Substitutions in an antibody Fv directed at a 4Fe-4S ferredoxin

The target is a 4Fe-4S ferredoxin from Bacillota: MLPERREIDLAEKKRFQPVVKKEWCKACGVCIEFCPKKIFATDTMEKPVVQMSEECTGCEMCRWRCPGLAITVVERWENR

The starting Fv, numbered sequentially along its heavy (H:) and light (L:) chains, is: VH: QVQLQESGPGLVAPSQSLSITCTVSGFSLTDAPVNWVRQPPGKGLEWLGMIFFGGSAYYNSALKSRLSISKDNSKSQVFLKMNSLHTDDTARYYCARAEQMGADYWGQGTTLTVSS VL: DIVLTQSPASLSASVGETVTITCRASGNVYNFLAWYQQKQGKSPQLLVYYASNLADGVPSRFSGSGSGTQYSLKINSLQPDDFGSYYCQHLFNPPFTFGGGTKLEIK

Co-folded model of the target and the binder:
């Protein structure tokens, strides 16, 4: 029986996390509509909620397009 | 004071490569994307590419096999490289900051002449 | 790729007149459209971004409008300093192409 691969051997994976500062958000819907990976959903105030951050490519179009400057995209690493 | 300044070789032979440096001051390259735009003599503006906050770059579709855009945030420099030059690449080359979904500050541009 | 068609390619107008330059996109650009002025021998200058927002320091006689595929730049009360070339650019999805330009000549 070969030993199972350890999770460390699956490699570190760089992730991106969009972060929304809702008090700055203008509720324009641009990030929700135009994210190429469709990672934003709408809350009851018509503001974005990040749902599928694992799909984020770090393109930062949402940050650039945001009229309220309410979105940043931070780097994260998934390892131990 | 936001400023951008292009520096390039001026004259290059066909088939050679172009390297132009854009040096910026008054803002951080982590806070705004930077465009590259060229203008052949007597002609309109042609978008070449853009480098974003985190270093992802996008390119003109017709030119992308020959273009590379990179930056060094600590030196406040953006780099344009273009391979396999043709005489049609003769133009004024600009870098421009794009903080608000438009190019709000432009360099003076630098002229490239491609001639044997 | 989205192609921007500007009209007219050139025009002449007198000081004090109002002119309108149009930019038609081959697909929806969702108001991600900018306008630039370029005077002879100078770098372009941003006039309008996001279809209708006036850039800092731009006189209020300039205005942008439009939606979808049809956009316009209007210059009220034309001044001698307004002659030059005008370009639209979309900023929806890369490539962020420019229109072909409009040359404005003052009579």
């Amino acid at each position: 029986m070969l030993p199972e691969r350890r999770e460390i051997d699956l490699a570190e994976k760089k992730r991106f996390q969009p972060v929304v500062k809702k008090e700055w958000c203008k509720a324009c819907g641009v990030c929700i509509e135009f994210c190429p990976k469709k990672i934003f959903a709408t809350d009851t105030m018509e503001k974005p909620v990040v749902q599928m951050s694992e799909e984020c490519t770090g393109c930062e179009m949402c940050r650039w397009r945001c009229p309220g400057l309410a979105i940043t995209v931070v780097e994260r690493w998934e390892n131990r | 004071q936001v400023q951008l300044q292009e520096s390039g070789p001026g004259l290059v032979a066909p088939s050679q490569s172009l390297s132009i440096t854009c040096t910026v001051s008054g803002f951080s390259l982590t806070d705004a994307p930077v465009n590259w735009v060229r203008q052949p003599p007597g002609k309109g503006l042609e978008w070449l590419g853009m480098i974003f906050f985190g270093g992802s770059a996008y390119y003109n579709s017709a030119l992308k096999s020959r273009l590379s855009i990179s930056k060094d945030n600590s030196k406040s420099q953006v780099f344009l490289k273009m391979n396999s030059l043709h005489t049609d690449d003769t133009a004024r080359y600009y870098c421009a900051r794009a903080e608000q979904m438009g190019a709000d500050y432009w360099g003076q541009g630098t002229t490239l002449t491609v001639s044997s | 790729d989205i192609v921007l068609t500007q009209s007219p390619a050139s025009l002449s107008a007198s000081v004090g007149e109002t002119v309108t330059i149009t930019c038609r996109a081959s697909g929806n650009v969702y108001n991600f459209l900018a306008w630039y002025q370029q005077k002879q021998g100078k770098s372009p200058q941003l006039l309008v971004y996001y279809a209708s927002n006036l850039a800092d320091g731009v006189p209020s006689r300039f205005s942008g409008s439009g939606s979808g595929t049809q956009y316009s730049l209007k210059i009220n009360s034309l001044q001698p300093d307004d002659f030059g070339s005008y370009y639209c650019q979309h900023l929806f999805n890369p490539p962020f192409t420019f229109g072909g330009g409009t040359k404005l000549e003052i009579k």

All structures and binding outcomes here are computed predictions, and none has been measured in the laboratory.

1. The first substitution is H:aspartate 31 to glutamate, in CDR-H1, where the aspartate only grazes target Arg63. The variant's predicted grip is about as tight as before, so the starting design remains the parent, the best design so far. The glutamate also just brushes Arg63: a longer acidic side chain does not produce a salt bridge here.

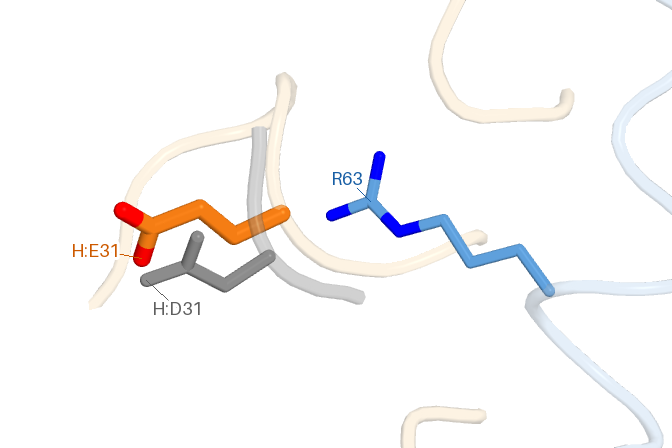
H:aspartate 31 to glutamate beside target Arg63, with the old side chain gray, the new one orange and the target blue. Throughout, dashed lines are the polar contacts of just the one model drawn; a bond that most other predictions lack is treated as absent in the text.

2. This variant pairs H:phenylalanine 52 to histidine, in CDR-H2, with L:tyrosine 30 to phenylalanine, in CDR-L1. H:Phe52 lies against target Glu60, Met61 and Trp64, and L:Tyr30 against target Phe34. The binder bearing both is predicted to stick far worse than the parent, and both are dropped. It has no reliable pose from which to read contacts. A polar histidine may suit Met61 and Trp64 poorly, but neither substitution is tested alone.

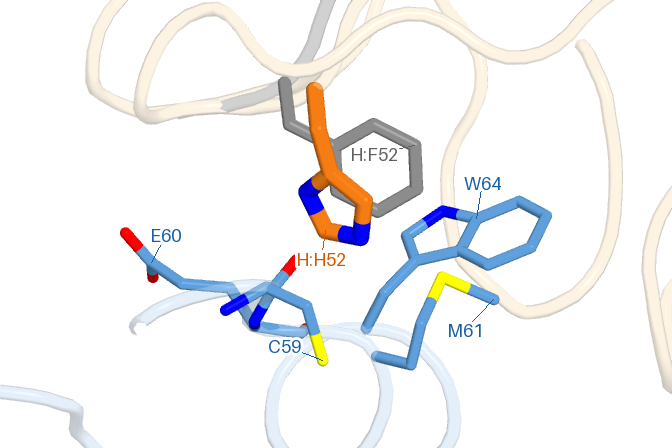
H:phenylalanine 52 to histidine, with target Cys59, Glu60, Met61 and Trp64.

3. Next come H:glycine 54 to aspartate, in CDR-H2, and L:asparagine 93 to threonine, in CDR-L3. The glycine scarcely reaches target Glu60, while the asparagine hydrogen-bonds to target Arg65. Under this pair, the modelled interface becomes far weaker, and the parent stays. The variant cannot be placed on the target with confidence. Repulsion between the aspartate and Glu60, loss of the bond to Arg65, or both could be responsible.

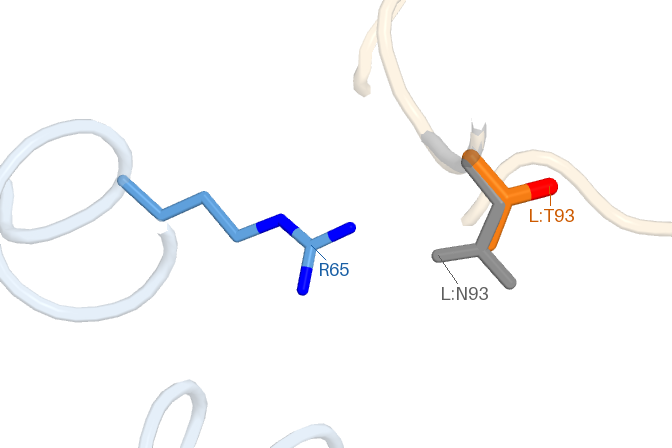
L:asparagine 93 to threonine beside target Arg65, with the variant laid onto the parent's pose.

4. L:tyrosine 50 to phenylalanine removes a hydroxyl from a CDR-L2 residue that skims target Val30. The computed grip is essentially no tighter or looser, and the substitution is not kept. The phenylalanine makes no steady contact, and L:Phe96 comes away from target Met61. The hydroxyl at this peripheral position seems to contribute little.

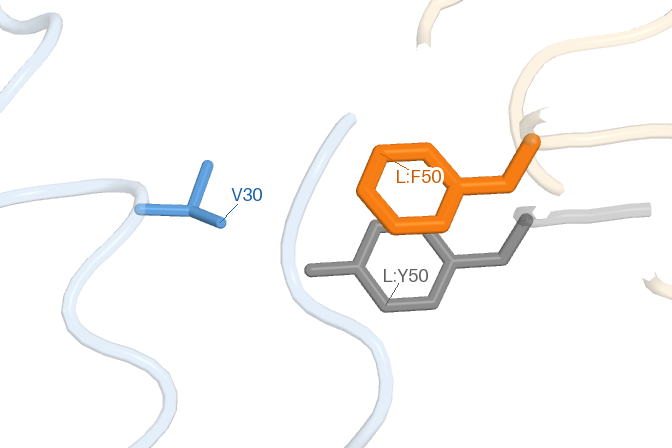
L:tyrosine 50 to phenylalanine, with target Val30.

5. H:phenylalanine 52 to methionine replaces the ring resting on target Glu60, Met61 and Trp64 with a flexible, nonpolar chain. This binder is predicted to stick better than the parent and takes its place. The methionine keeps Glu60 and Met61 but gives up Trp64. Nearby, H:Phe53 gains a backbone hydrogen bond to Glu60, and H:Tyr58 settles against Met61. The benefit may therefore come from how the surrounding loop sits in this particular design.

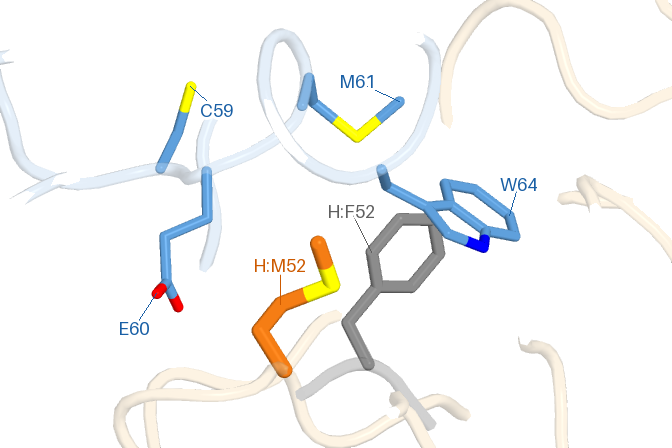
H:phenylalanine 52 to methionine, with target Cys59, Glu60, Met61 and Trp64.

6. H:methionine 101 to valine shortens a CDR-H3 side chain that leans on target Trp64 and Arg65. Under this substitution, the predicted interface becomes neither clearly stronger nor weaker, so the methionine stays. The valine hardly reaches Trp64, and the backbone hydrogen bond to that residue passes from H:Ala98 to L:Leu91. L:Phe92 gains packing against target Val30 and Arg65, while L:Phe32 loses target Phe34 and L:Phe96 loses target Met61. The gains and losses appear to cancel.

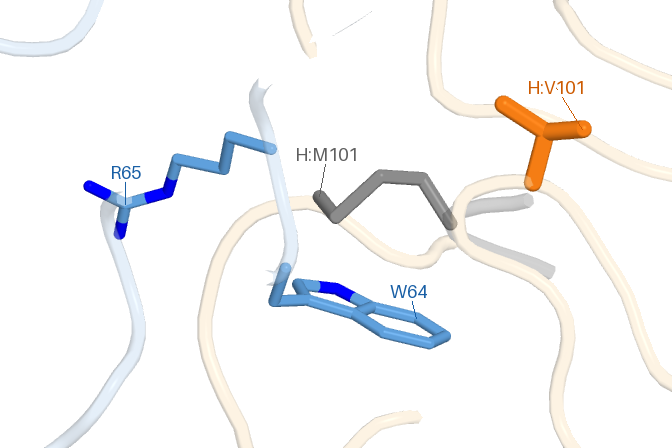
H:methionine 101 to valine, with target Trp64 and Arg65.

7. H:phenylalanine 53 to tryptophan enlarges a CDR-H2 residue that covers target Glu60, Arg63 and Trp64 and makes a backbone hydrogen bond to Glu60. The variant's predicted grip is tighter than before, and it becomes the parent. The tryptophan keeps all those contacts. H:Met52 now reaches Trp64, H:Ser56 bonds to the backbone of target Gly58, and L:Leu91 makes a backbone bond to Trp64. In exchange, the backbone bonds from H:Thr30 to Arg63 and H:Ala98 to Trp64 disappear, and L:Phe32 leaves target Phe34. The broader ring probably covers the same patch more fully and reseats its neighbours.

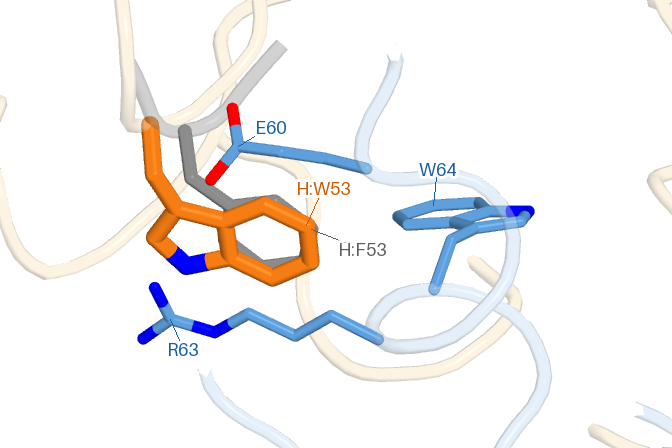
H:phenylalanine 53 to tryptophan, with target Glu60, Arg63 and Trp64.

8. This variant combines H:serine 56 to threonine, in CDR-H2, with L:phenylalanine 32 to tyrosine, in CDR-L1. The serine bonds to the backbone of target Gly58, and the phenylalanine rests on target Arg65. The binder bearing both is expected to stick better than the parent, and both are carried forward. The threonine preserves the Gly58 bond, while the tyrosine keeps the packing and adds a hydrogen bond to the Arg65 backbone. That bond is a plausible explanation, although the threonine may also contribute.

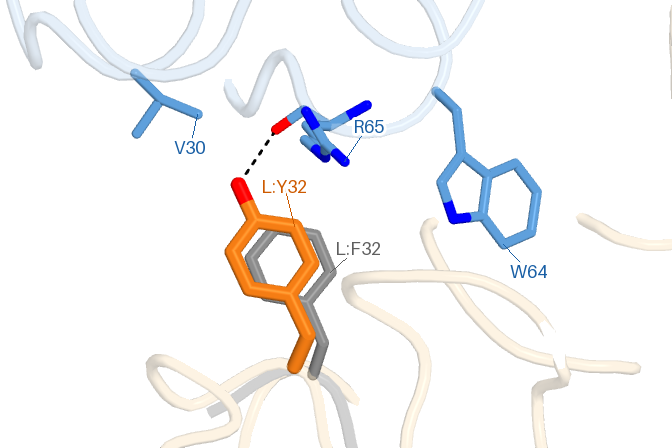
L:phenylalanine 32 to tyrosine, with target Val30, Trp64 and Arg65.

9. H:methionine 52 to tryptophan puts a double ring where the methionine now contacts target Glu60 and Trp64. Under this substitution, the computed interface becomes far weaker, and the parent is retained. No trustworthy pose emerges, so contacts cannot explain the result. A reasonable guess is that a space able to hold methionine or phenylalanine is too small for tryptophan.

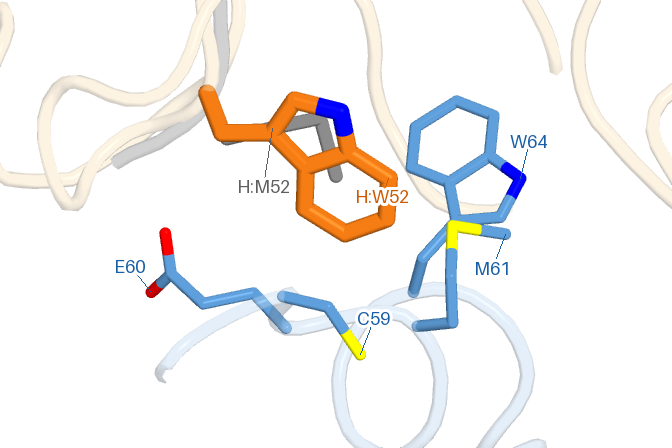
H:methionine 52 to tryptophan, laid onto the parent's pose, with target Cys59, Glu60, Met61 and Trp64.

10. L:phenylalanine 92 to tyrosine adds a hydroxyl in CDR-L3. The phenylalanine nestles against target Val30, Phe34 and Arg65 and makes a backbone hydrogen bond to Arg65. The modelled grip is far looser than before, and the variant is set aside. The tyrosine keeps everything except the Val30 contact, a small visible change for so large an effect. Perhaps the polar hydroxyl cannot be accommodated beside the nonpolar valine.

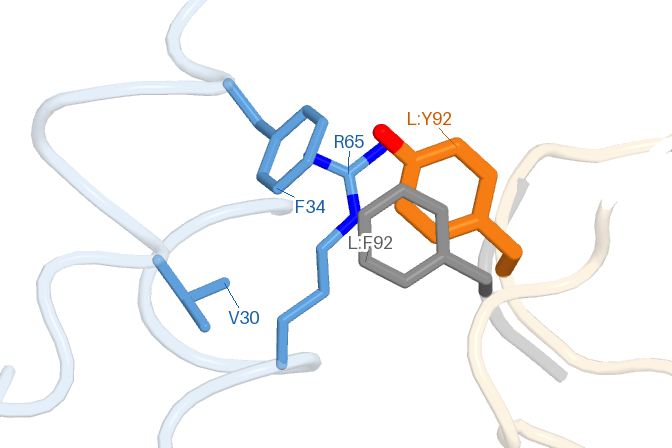
L:phenylalanine 92 to tyrosine, with target Val30, Phe34 and Arg65.

11. H:tryptophan 53 to phenylalanine and L:tyrosine 32 to phenylalanine restore two starting residues. The tryptophan covers target Glu60, Arg63 and Trp64, and the tyrosine both touches target Arg65 and bonds to its backbone. This binder is predicted to stick worse than the parent, which stays. H:Phe53 covers the same residues, and L:Phe32 contacts target Val30 and Arg65 without the bond. H:Thr30 and H:Ala98 recover their backbone bonds, but H:Thr56, H:Tyr58 and L:Leu91 lose their bonds to target Gly58, Cys59 and Trp64, respectively. The result agrees with variants 7 and 8, though it cannot divide the cost between the two substitutions.

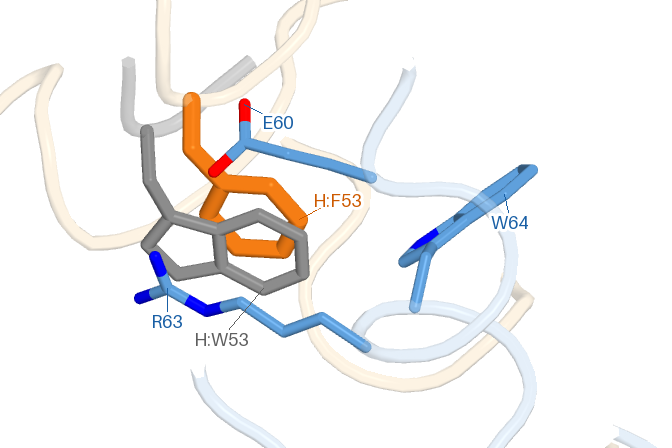
H:tryptophan 53 to phenylalanine, with target Glu60, Arg63 and Trp64.

12. L:phenylalanine 92 to aspartate places a negative charge where the ring meets target Val30, Phe34 and Arg65. Under this substitution, the interface is expected to become far weaker, so the phenylalanine stays. The aspartate keeps the backbone hydrogen bond and forms a salt bridge with Arg65, but all the ring's packing is gone. A charge pair, which must compete with water, apparently cannot replace that nonpolar contact.

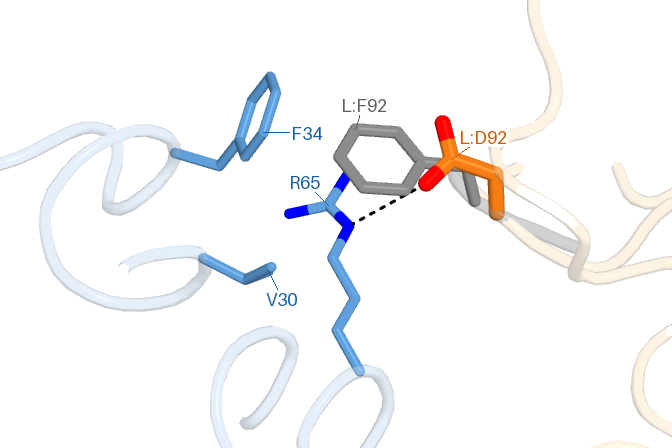
L:phenylalanine 92 to aspartate, with target Val30, Phe34 and Arg65.

13. Two CDR-L3 substitutions come together: L:leucine 91 to phenylalanine and L:proline 94 to tyrosine. The leucine touches target Trp64 and makes a backbone bond to it, while the proline sits against target Met61. The variant's predicted grip is looser than before, and neither is kept. L:Phe91 retains both Trp64 interactions, whereas L:Tyr94 finds no steady partner. Losing the proline's packing or rigidity could explain this, but extra bulk at L:91 cannot be excluded.

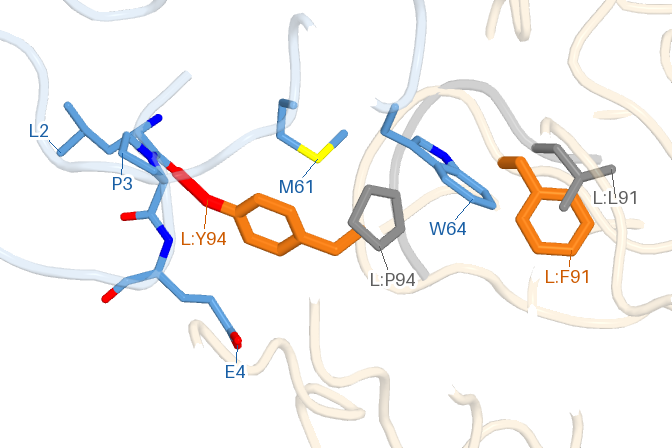
L:leucine 91 to phenylalanine and L:proline 94 to tyrosine, with target residues including Met61 and Trp64.

14. H:tyrosine 58 to methionine changes a CDR-H2 residue that lies on target Met61 and hydrogen-bonds to the backbone of target Cys59. The binder bearing it is computed to stick far worse than the parent and is discarded. The methionine still touches Met61, but the Cys59 bond is lost, the pose shifts, and H:Met52 leaves target Trp64. The tyrosine seems to help fix the binder's orientation.

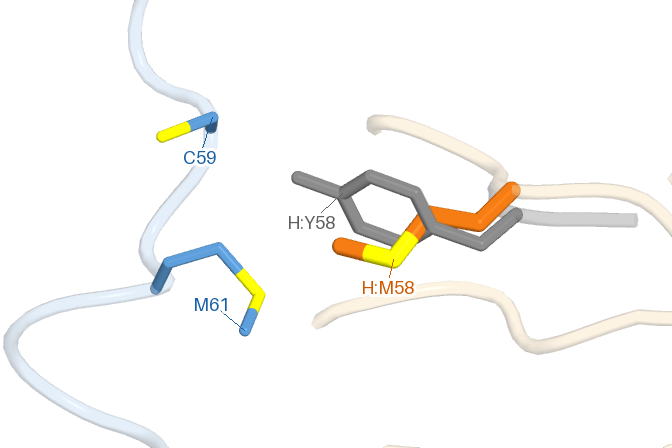
H:tyrosine 58 to methionine, with target Cys59 and Met61.

15. L:leucine 91 to threonine introduces a smaller, polar residue where the leucine meets target Trp64 through packing and a backbone bond. Under this substitution, the modelled interface stays about as strong, and the parent is unchanged. The threonine maintains both interactions, as phenylalanine does in variant 13. The position is probably tolerant in part because a backbone bond needs no particular side chain.

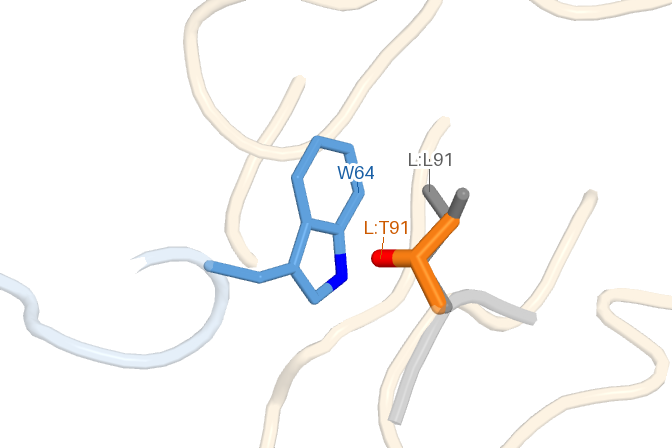
L:leucine 91 to threonine, with target Trp64.

16. H:tyrosine 58 to leucine puts a branched, aliphatic side chain in place of the one linking target Cys59 and Met61. The predicted grip is far looser than before, so the tyrosine remains. The leucine makes no bond to Cys59 and only grazes Met61. Again the pose moves and H:Met52 loses target Trp64. Together with variant 14, this suggests that nonpolar character is not enough here, and that the ring, its hydroxyl or both are needed.

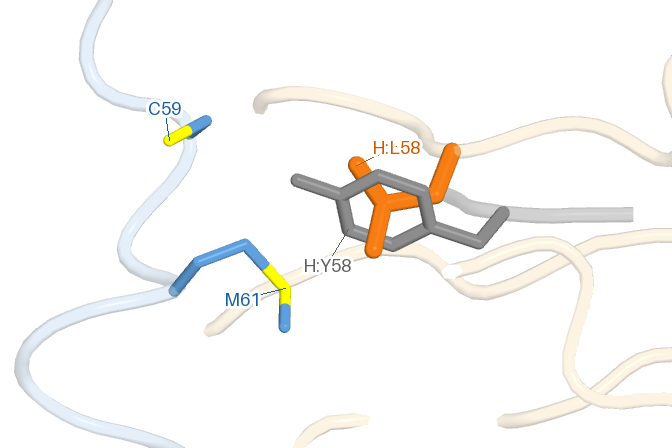
H:tyrosine 58 to leucine, with target Cys59 and Met61.

17. H:methionine 52 to phenylalanine returns the starting residue to a position touching target Glu60 and Trp64. This binder is predicted to stick about as well as the parent, which keeps its methionine. The ring contacts both residues and target Met61 as well. The advantage of methionine in variant 5 thus seems to depend on context, perhaps because later substitutions seat the loop with either residue.

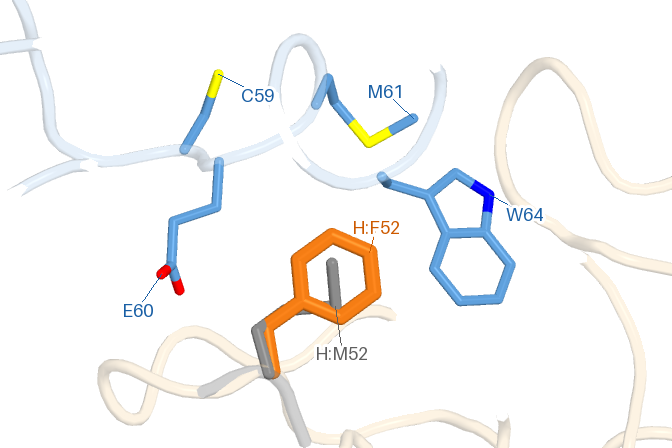
H:methionine 52 to phenylalanine, with target Cys59, Glu60, Met61 and Trp64.

The best design overall is variant 8, which carries H:phenylalanine 52 to methionine, H:phenylalanine 53 to tryptophan, H:serine 56 to threonine and L:phenylalanine 32 to tyrosine. It is predicted to bind far better than the starting Fv, and its interface is modelled with moderate confidence.

Its sequence is: VH: QVQLQESGPGLVAPSQSLSITCTVSGFSLTDAPVNWVRQPPGKGLEWLGMIMWGGTAYYNSALKSRLSISKDNSKSQVFLKMNSLHTDDTARYYCARAEQMGADYWGQGTTLTVSS VL: DIVLTQSPASLSASVGETVTITCRASGNVYNYLAWYQQKQGKSPQLLVYYASNLADGVPSRFSGSGSGTQYSLKINSLQPDDFGSYYCQHLFNPPFTFGGGTKLEIK

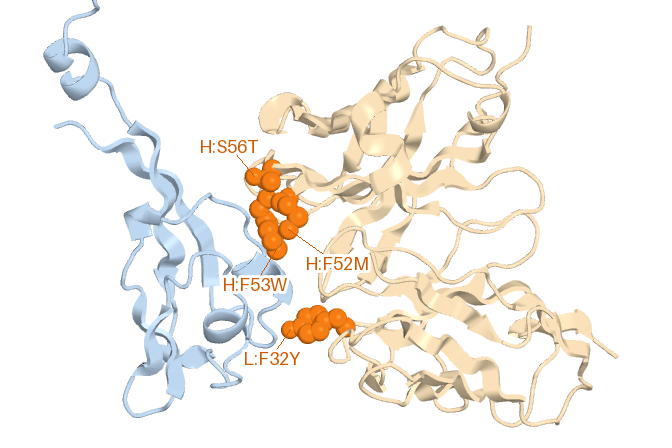
The whole final complex, with the target pale blue, the binder pale orange and the side chains that differ from the start as orange spheres.

For this target, the predictions favor a binder that surrounds target Trp64 and Met61 with nonpolar side chains, here including H:Pro33, H:Met50, H:Met52, H:Trp53, L:Pro94 and L:Phe96. They prefer tryptophan at H:53, methionine or phenylalanine at H:52, tyrosine at H:58 to span target Cys59 and Met61, and phenylalanine at L:92 against target Val30, Phe34 and Arg65. Hydrogen bonds from H:Thr56 to target Gly58, and from L:Tyr32 and L:Asn93 to target Arg65, complete the favored arrangement, though these positions are tested only in pairs. H:31, H:101, L:50 and L:91 each tolerate the single substitution tried.

The predictions argue against tryptophan at H:52, methionine or leucine at H:58, and a hydroxyl or negative charge at L:92, even when the charge gains a salt bridge. Less certainly, because they appear only in paired substitutions, histidine at H:52, aspartate at H:54, threonine at L:93 and tyrosine at L:94 are also worth avoiding.